User: The target is an archaeal MIP18 family-like domain-containing protein.

Target sequence: MTTLEDEVFSRLRSIRDPVSGAPAIPLLLTVNVQDLGDGLVRIVISPRDPYSPTLLSYAEAVKSVALKVAGVKKILIECRNHVMADLINMRLNQGP

Starting nanobody, numbered sequentially: EVQLVESGGGLVQAGGSLRLSCVASGINISNDMLAWYRQPPGNERDWVATILYEATKYADSVKGRFTVSRDNAKNTLYLQMNSLEPEDTATYYCWDLDHPIWGQGTLVTVSS

Predicted structure:
Amino acid sequence: MTTLEDEVFSRLRSIRDPVSGAPAIPLLLTVNVQDLGDGLVRIVISPRDPYSPTLLSYAEAVKSVALKVAGVKKILIECRNHVMADLINMRLNQGP
Amino acid sequence: EVQLVESGGGLVQAGGSLRLSCVASGINISNDMLAWYRQPPGNERDWVATILYEATKYADSVKGRFTVSRDNAKNTLYLQMNSLEPEDTATYYCWDLDHPIWGQGTLVTVSS
Repeated sequence: MTTLEDEVFSRLRSIRDPVSGAPAIPLLLTVNVQDLGDGLVRIVISPRDPYSPTLLSYAEAVKSVALKVAGVKKILIECRNHVMADLINMRLNQGP
Repeated sequence: EVQLVESGGGLVQAGGSLRLSCVASGINISNDMLAWYRQPPGNERDWVATILYEATKYADSVKGRFTVSRDNAKNTLYLQMNSLEPEDTATYYCWDLDHPIWGQGTLVTVSS
């Protein structure tokens, strides 16, 4: 049995650091996936480096990958523990 | 080819001012999230300031002294640095969070 949360999380583990090739999760960021029902999924992202220059790129990848999972209709991204989190969250939540 | 080219660095006395420029080519930066980072000698790269449209945010160490701005007609990001201190000595990099390519940076040296 695979939940929507498990399916989304499994897909997100494919995201890599383009510089090192290492898995981005959990080495560069942690994620928490919450199925809010009716195809709405919230994903909370917390980077290990609070100044990461690449957080927006990873968060966009997280959103893009999660939206491809069957049953997902909308993603709410919440970046935390980053100096640009409020601006990144504003940027990421302007579309689907 | 997408390029970000920083300029305007140099040697300046403590208390002085400099304006850094970052000219983008190959992309239009008008809708991009842009930032300045700096790397002090022998240290890791630190975040300085971010701009997205009219919204700005600054590191505590530069708040009130530095101002980030952009001129979309010139496809250019700016950093106005006032009241410079020796600890501001670093290579300064502009960064486009939407197009993650680093330039070579511009060196700022602040003497006491």

Model: All the structures here are computed, and every gain, loss or neutral effect is likewise an estimate rather than a measurement.

User: What does L97R do in the binder's CDR3?

Model: Predicted affinity decreases sharply. Leu97 rests against the target's Leu56 and Met84, whereas the arginine variant has no reliable docked structure. A charge is probably costly on this greasy patch. The starting design remains the incumbent.

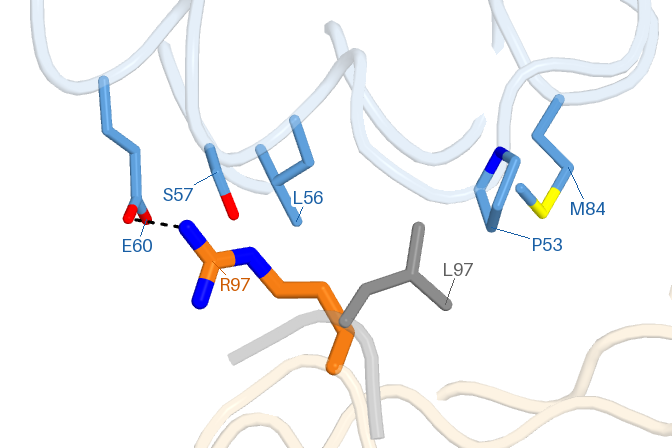
L97R near the target's Leu56 and Met84, with the old side chain gray, the new one orange and target residues blue. Only one of the repeated predictions is pictured each time, with dashes for its possible hydrogen bonds; the text follows the consensus of the predictions, so the two can differ.

User: What about N31Q, T50V, W95I and L97Y together?

Model: That variant ranks far worse and is dropped. In the incumbent, Asn31 makes a backbone hydrogen bond with the target's Arg91, Thr50 touches its Met84 and Leu87, and Trp95 lies against Pro53 and hydrogen-bonds to its backbone. These are disturbed along with Leu97, and the resulting pose is too uncertain to single out a cause.

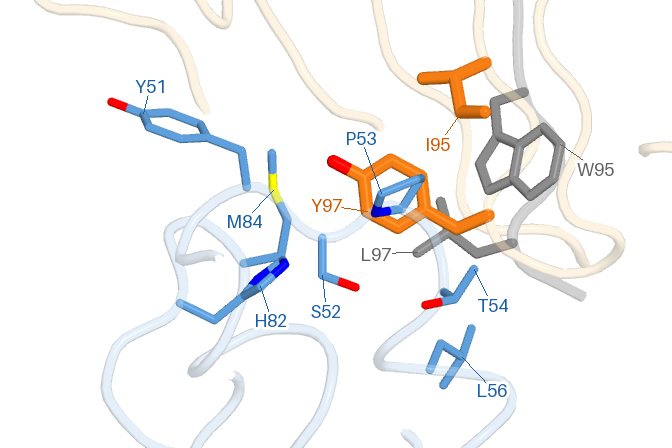
L97Y and W95I, with the target's Pro53, Leu56 and Met84.

User: And M33F in CDR1?

Model: It is predicted to be harmless, but no better, so Met33 stays. Phenylalanine covers the same target residues as methionine: Leu56, Met84, Leu87 and Ile88. Nearby, the binder's Lys57 gains contact with Leu87, while Trp47 and Thr50 lose some packing. This hydrophobic site seems to accept either shape.

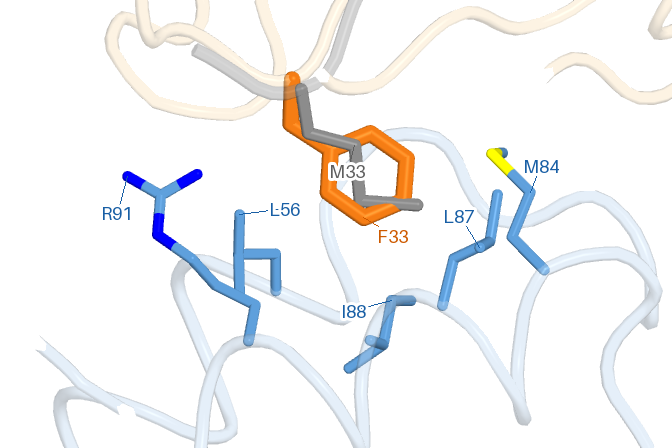
M33F beside the target's Leu56, Met84, Leu87 and Ile88.

User: How does L97T fare?

Model: The modelled interaction gets much weaker, and Leu97 is retained. No dependable pose emerges, but threonine's hydroxyl and branching near the backbone may suit the target's Leu56 and Met84 poorly.

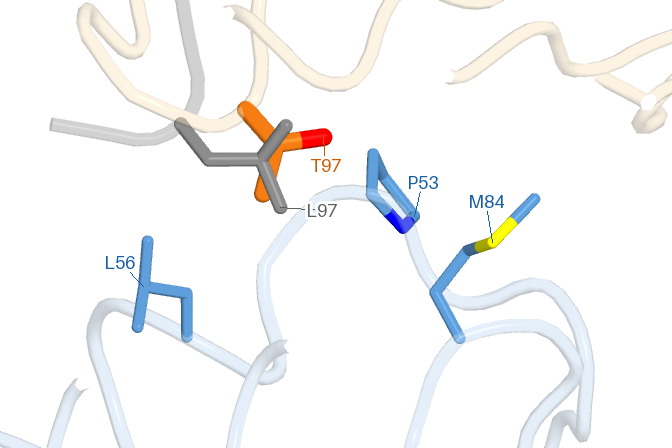
L97T with the target's Pro53, Leu56 and Met84.

User: What about L97F at the same position?

Model: The variant is predicted to bind more weakly and is set aside. The ring keeps leucine's contacts with the target's Leu56 and Met84 and adds Pro53, so the contacts alone don't explain the decline. Its rigid bulk may fit less comfortably.

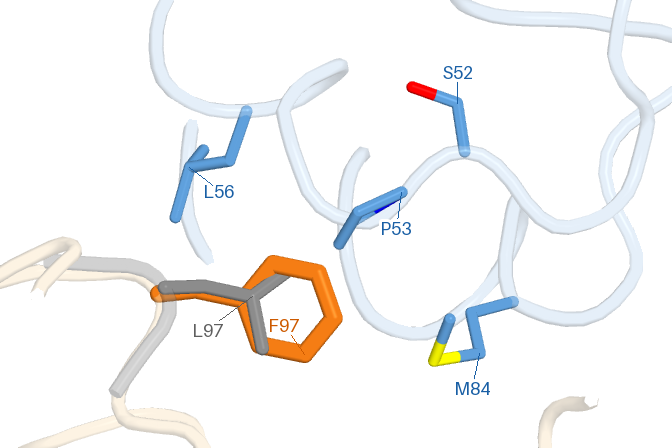
L97F among the target's Pro53, Leu56 and Met84.

User: Suppose L97F comes with M33L, L52A and K57L?

Model: This ranks worse too, leaving the incumbent in place. In CDR2, Lys57 has a salt bridge to the target's Asp86 and a hydrogen bond to the Val83 backbone, and leucine can make neither. Ala52 gives up leucine's contact with Met90, Leu33 no longer reaches Leu56 or Ile88, and Phe97 spreads onto Pro53 and His82. Several of these could contribute, and L97F is already unfavorable alone.

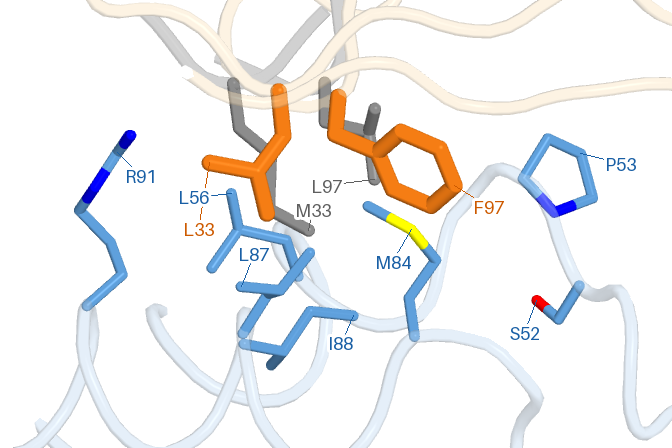
L97F and M33L, with the target's Pro53, Leu56, Met84 and Leu87.

User: What happens with Y53L in CDR2?

Model: Predicted affinity is essentially unchanged, so Tyr53 stays. Neither side chain holds a steady contact with the target, which fits a neutral result. Elsewhere, the binder's Leu97 gains a backbone hydrogen bond with the target's Ser57, and Pro100 meets Pro18, without evident benefit.

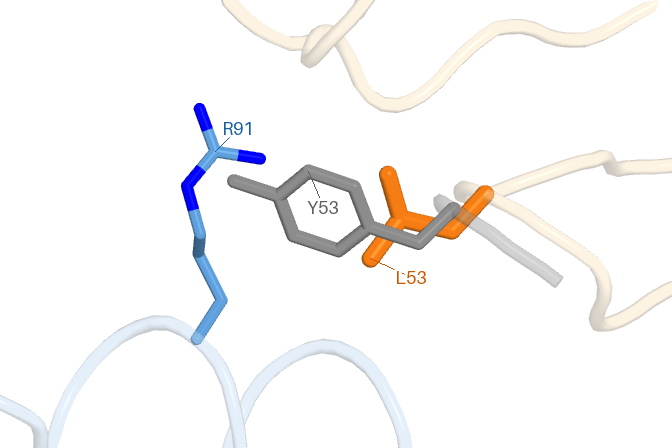
Y53L shown with the target's Arg91.

User: And A55Y, in the same loop?

Model: Predicted affinity increases, and this variant becomes the incumbent. Alanine only grazes the target's Leu87, while tyrosine lies against both Leu87 and Met90. The larger side chain probably buries hydrophobic helix surface that a methyl group cannot reach.

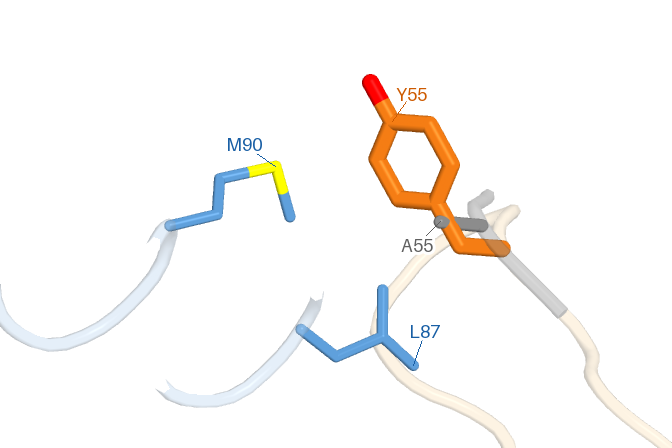
A55Y next to the target's Leu87 and Met90.

User: With Tyr55 in place, what does L52M do?

Model: The modelled interaction gets stronger, so Met52 is carried forward with Tyr55. In the incumbent, Leu52 touches the target's Leu87. Methionine keeps that contact and extends to Arg91, while the binder's Pro100 picks up the target's Pro18. A longer, flexible chain may follow the helix surface more closely.

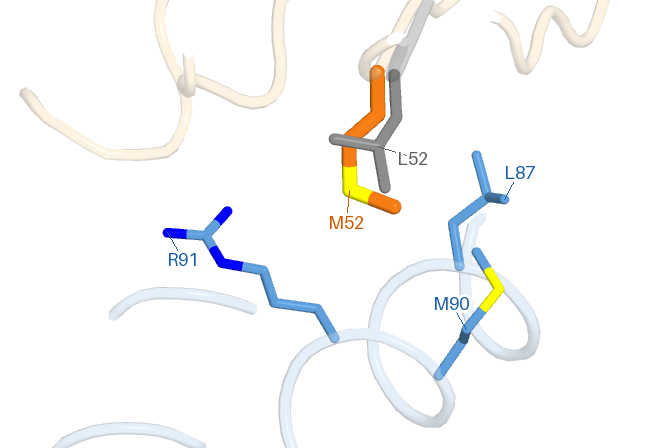
L52M with the target's Leu87, Met90 and Arg91.

User: How about L97D?

Model: It is predicted to be very harmful and is not kept. Aspartate hydrogen-bonds to the target's Ser57 side chain and to the backbone of Leu56 and Ser57, but it loses leucine's packing on Met84. The binder's Met33 also loses Leu87. The new bonds probably cannot repay the cost of stripping water from a carboxylate beside a hydrophobic patch.

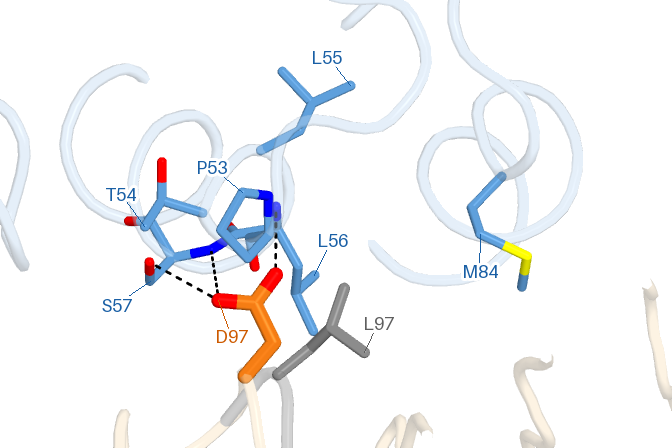
L97D near the target's Thr54, Leu56, Ser57 and Met84.

User: What if CDR2 takes T50Q, M52L, Y55D and K57G?

Model: Predicted affinity decreases steeply, and the incumbent stands. There is no trustworthy pose to inspect. The set reverses the helpful L52M, replaces a ring on the target's Leu87 and Met90 with a charge, removes the lysine paired with Asp86, and alters the residue on Met84. Their separate effects are unknown.

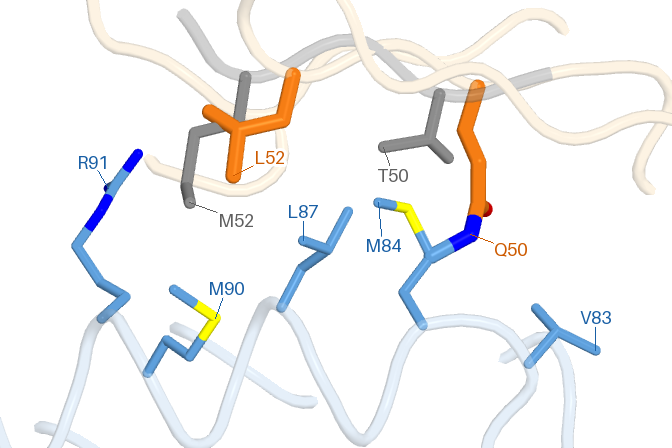
M52L and T50Q, with the target's Met84, Leu87 and Arg91.

User: What does D98N do in CDR3?

Model: The variant ranks about level with the incumbent, so Asp98 stays. Aspartate forms a salt bridge with the target's Arg91 but also sits near the like-charged Glu60. Asparagine only brushes both, so losing the attraction may be offset by losing the repulsion. The binder's Asn31 also regains its backbone hydrogen bond with Arg91.

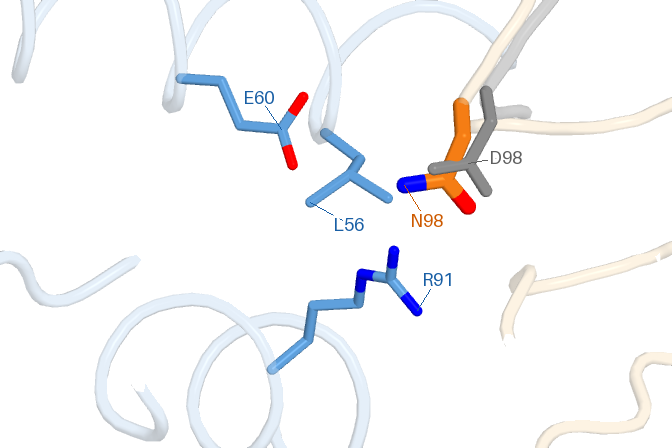
D98N with the target's Leu56, Glu60 and Arg91.

User: And T50I by itself?

Model: This variant is predicted to bind much more weakly and is discarded. Isoleucine touches the target's Met84 just as threonine does, but the binder's Lys57 loses its salt bridge to Asp86 and its contact with Leu87. The harm may therefore be indirect, through a displaced neighbor.

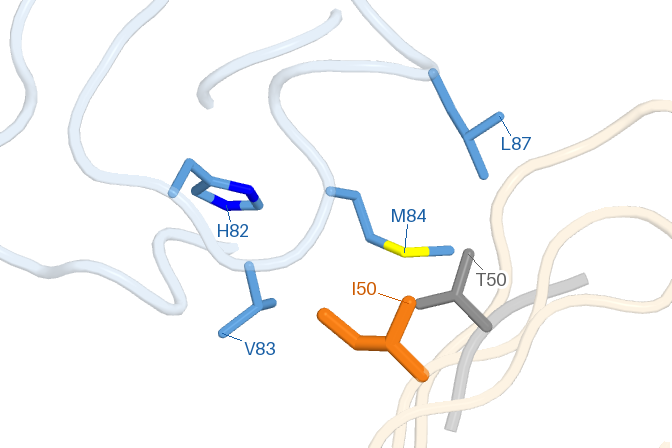
T50I beside the target's Val83, Met84 and Leu87.

User: What about T50L, Y55F, K57T and L97Y as a set?

Model: The modelled interaction gets far weaker, so none is adopted. No convincing pose is found. Threonine cannot replace Lys57's salt bridge to the target's Asp86, and Tyr97 puts a ring where phenylalanine is unfavorable. Both are plausible causes, but the changes at 50 and 55 cannot be separated from them.

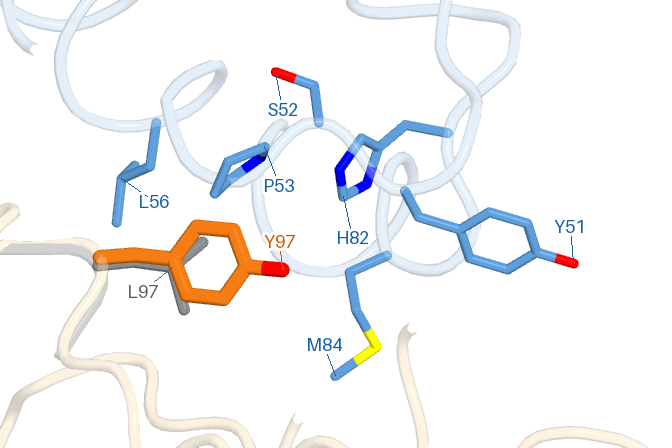
L97Y with the target's Pro53, Leu56 and Met84.

User: How does M33L do alone?

Model: Predicted affinity holds steady, and the incumbent keeps Met33. Leucine retains the target's Met84, Leu87 and Ile88 but falls short of Leu56. The binder's Asp32 gains a salt bridge to Arg91 and Met52 reaches Met90, while CDR3 loses its links to Ser57 and Pro18. These shifts appear to balance.

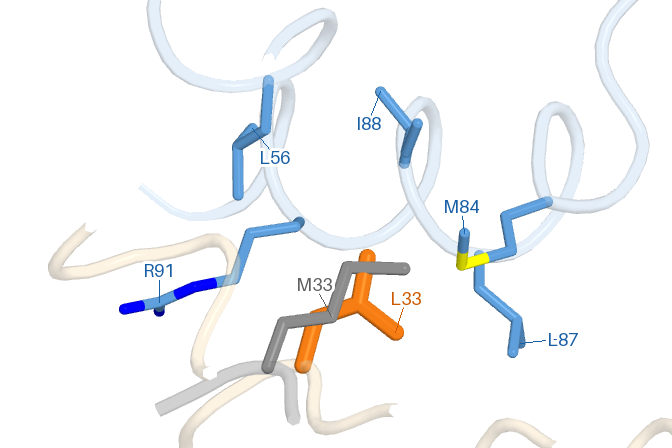
M33L among the target's Leu56, Met84, Leu87 and Ile88.

User: And M33L combined with T50R, Y55I and L97A?

Model: This variant is predicted to bind more tightly and becomes the incumbent, with all four changes. Where Thr50 only touches the target's Met84, Arg50 also lies along Leu87, hydrogen-bonds to the Val83 backbone and forms a salt bridge with Asp86. It takes over these roles from the binder's Lys57, which loses them.

Ile55 covers the target's Leu87 and Met90 as tyrosine did, and Leu33 keeps Met84, Leu87 and Ile88. Ala97 retains only Leu56, while the binder's framework Tyr37 gains Met84. Arg50 is an appealing explanation, but no variant isolates it, so the gain belongs to the combination.

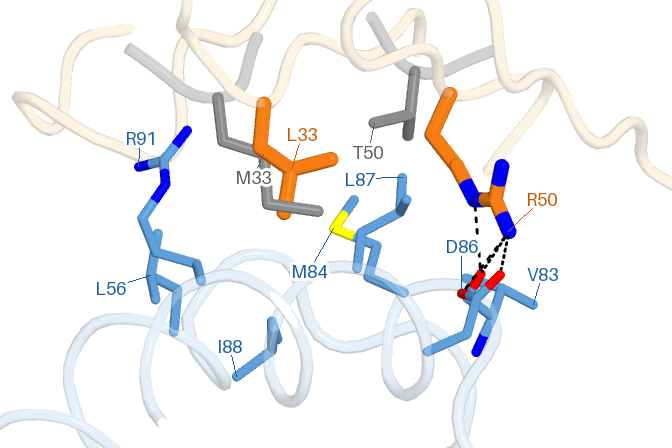
M33L and T50R, with the target's Val83, Met84, Asp86 and Leu87.

User: From there, what do L33M, R50Y, Y53Q and D98E do?

Model: Together they are predicted to be neutral, so the incumbent stays. Tyr50 gives up the salt bridge to the target's Asp86, but hydrogen-bonds to the backbone of Tyr51 and Ser52 and lies against His82, Val83 and Met84. Met33 trades Leu87 for Leu56, and Gln53 loses the Met90 contact that Tyr53 makes in the incumbent. Glu98 keeps the Arg91 salt bridge but comes close to Glu60. In this setting, other contacts seem able to make up for the Asp86 pairing.

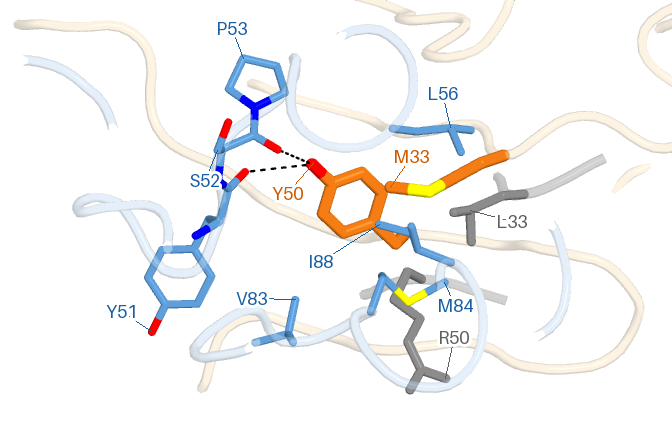
R50Y and L33M, with the target's Tyr51, Ser52, Val83 and Met84.

User: Which design is best overall?

Model: It is the incumbent carrying M33L, T50R, L52M, A55I and L97A. It ranks far better than the start, and its interface is predicted with confidence.

Final sequence: EVQLVESGGGLVQAGGSLRLSCVASGINISNDLLAWYRQPPGNERDWVARIMYEITKYADSVKGRFTVSRDNAKNTLYLQMNSLEPEDTATYYCWDADHPIWGQGTLVTVSS

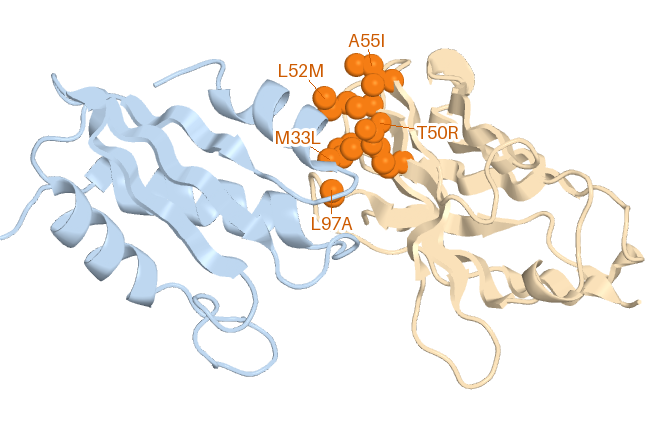
The whole final complex, with the target pale blue, the binder pale orange and side chains that differ from the start as orange spheres.

User: What does this target want from a binder?

Model: The predictions favor hydrophobic cover for the target's helical Met84, Leu87, Ile88 and Met90. Binder position 33 accepts methionine, leucine or phenylalanine, 52 prefers methionine to leucine, and 55 does well with a larger side chain such as tyrosine or, in combination, isoleucine. The binder's Tyr37, Trp47, Trp95 and Trp102 form an aromatic surface against the target's Tyr51, Pro53 and Val83, though none is tested alone.

At the rim, the best-ranked designs place a positive side chain, Lys57 or Arg50, by the target's Asp86 and the Val83 backbone, although a combination with Tyr50 ranks about as well without that salt bridge. The binder's Asp98 pairs with the target's Arg91, but asparagine serves about equally.

Binder position 97, facing the target's Leu56, favors a modest nonpolar side chain: leucine, or alanine in the final combination. The predictions argue against charged, polar or aromatic residues there, against isoleucine at 50, and against removing Lys57 with nothing to take over its contacts.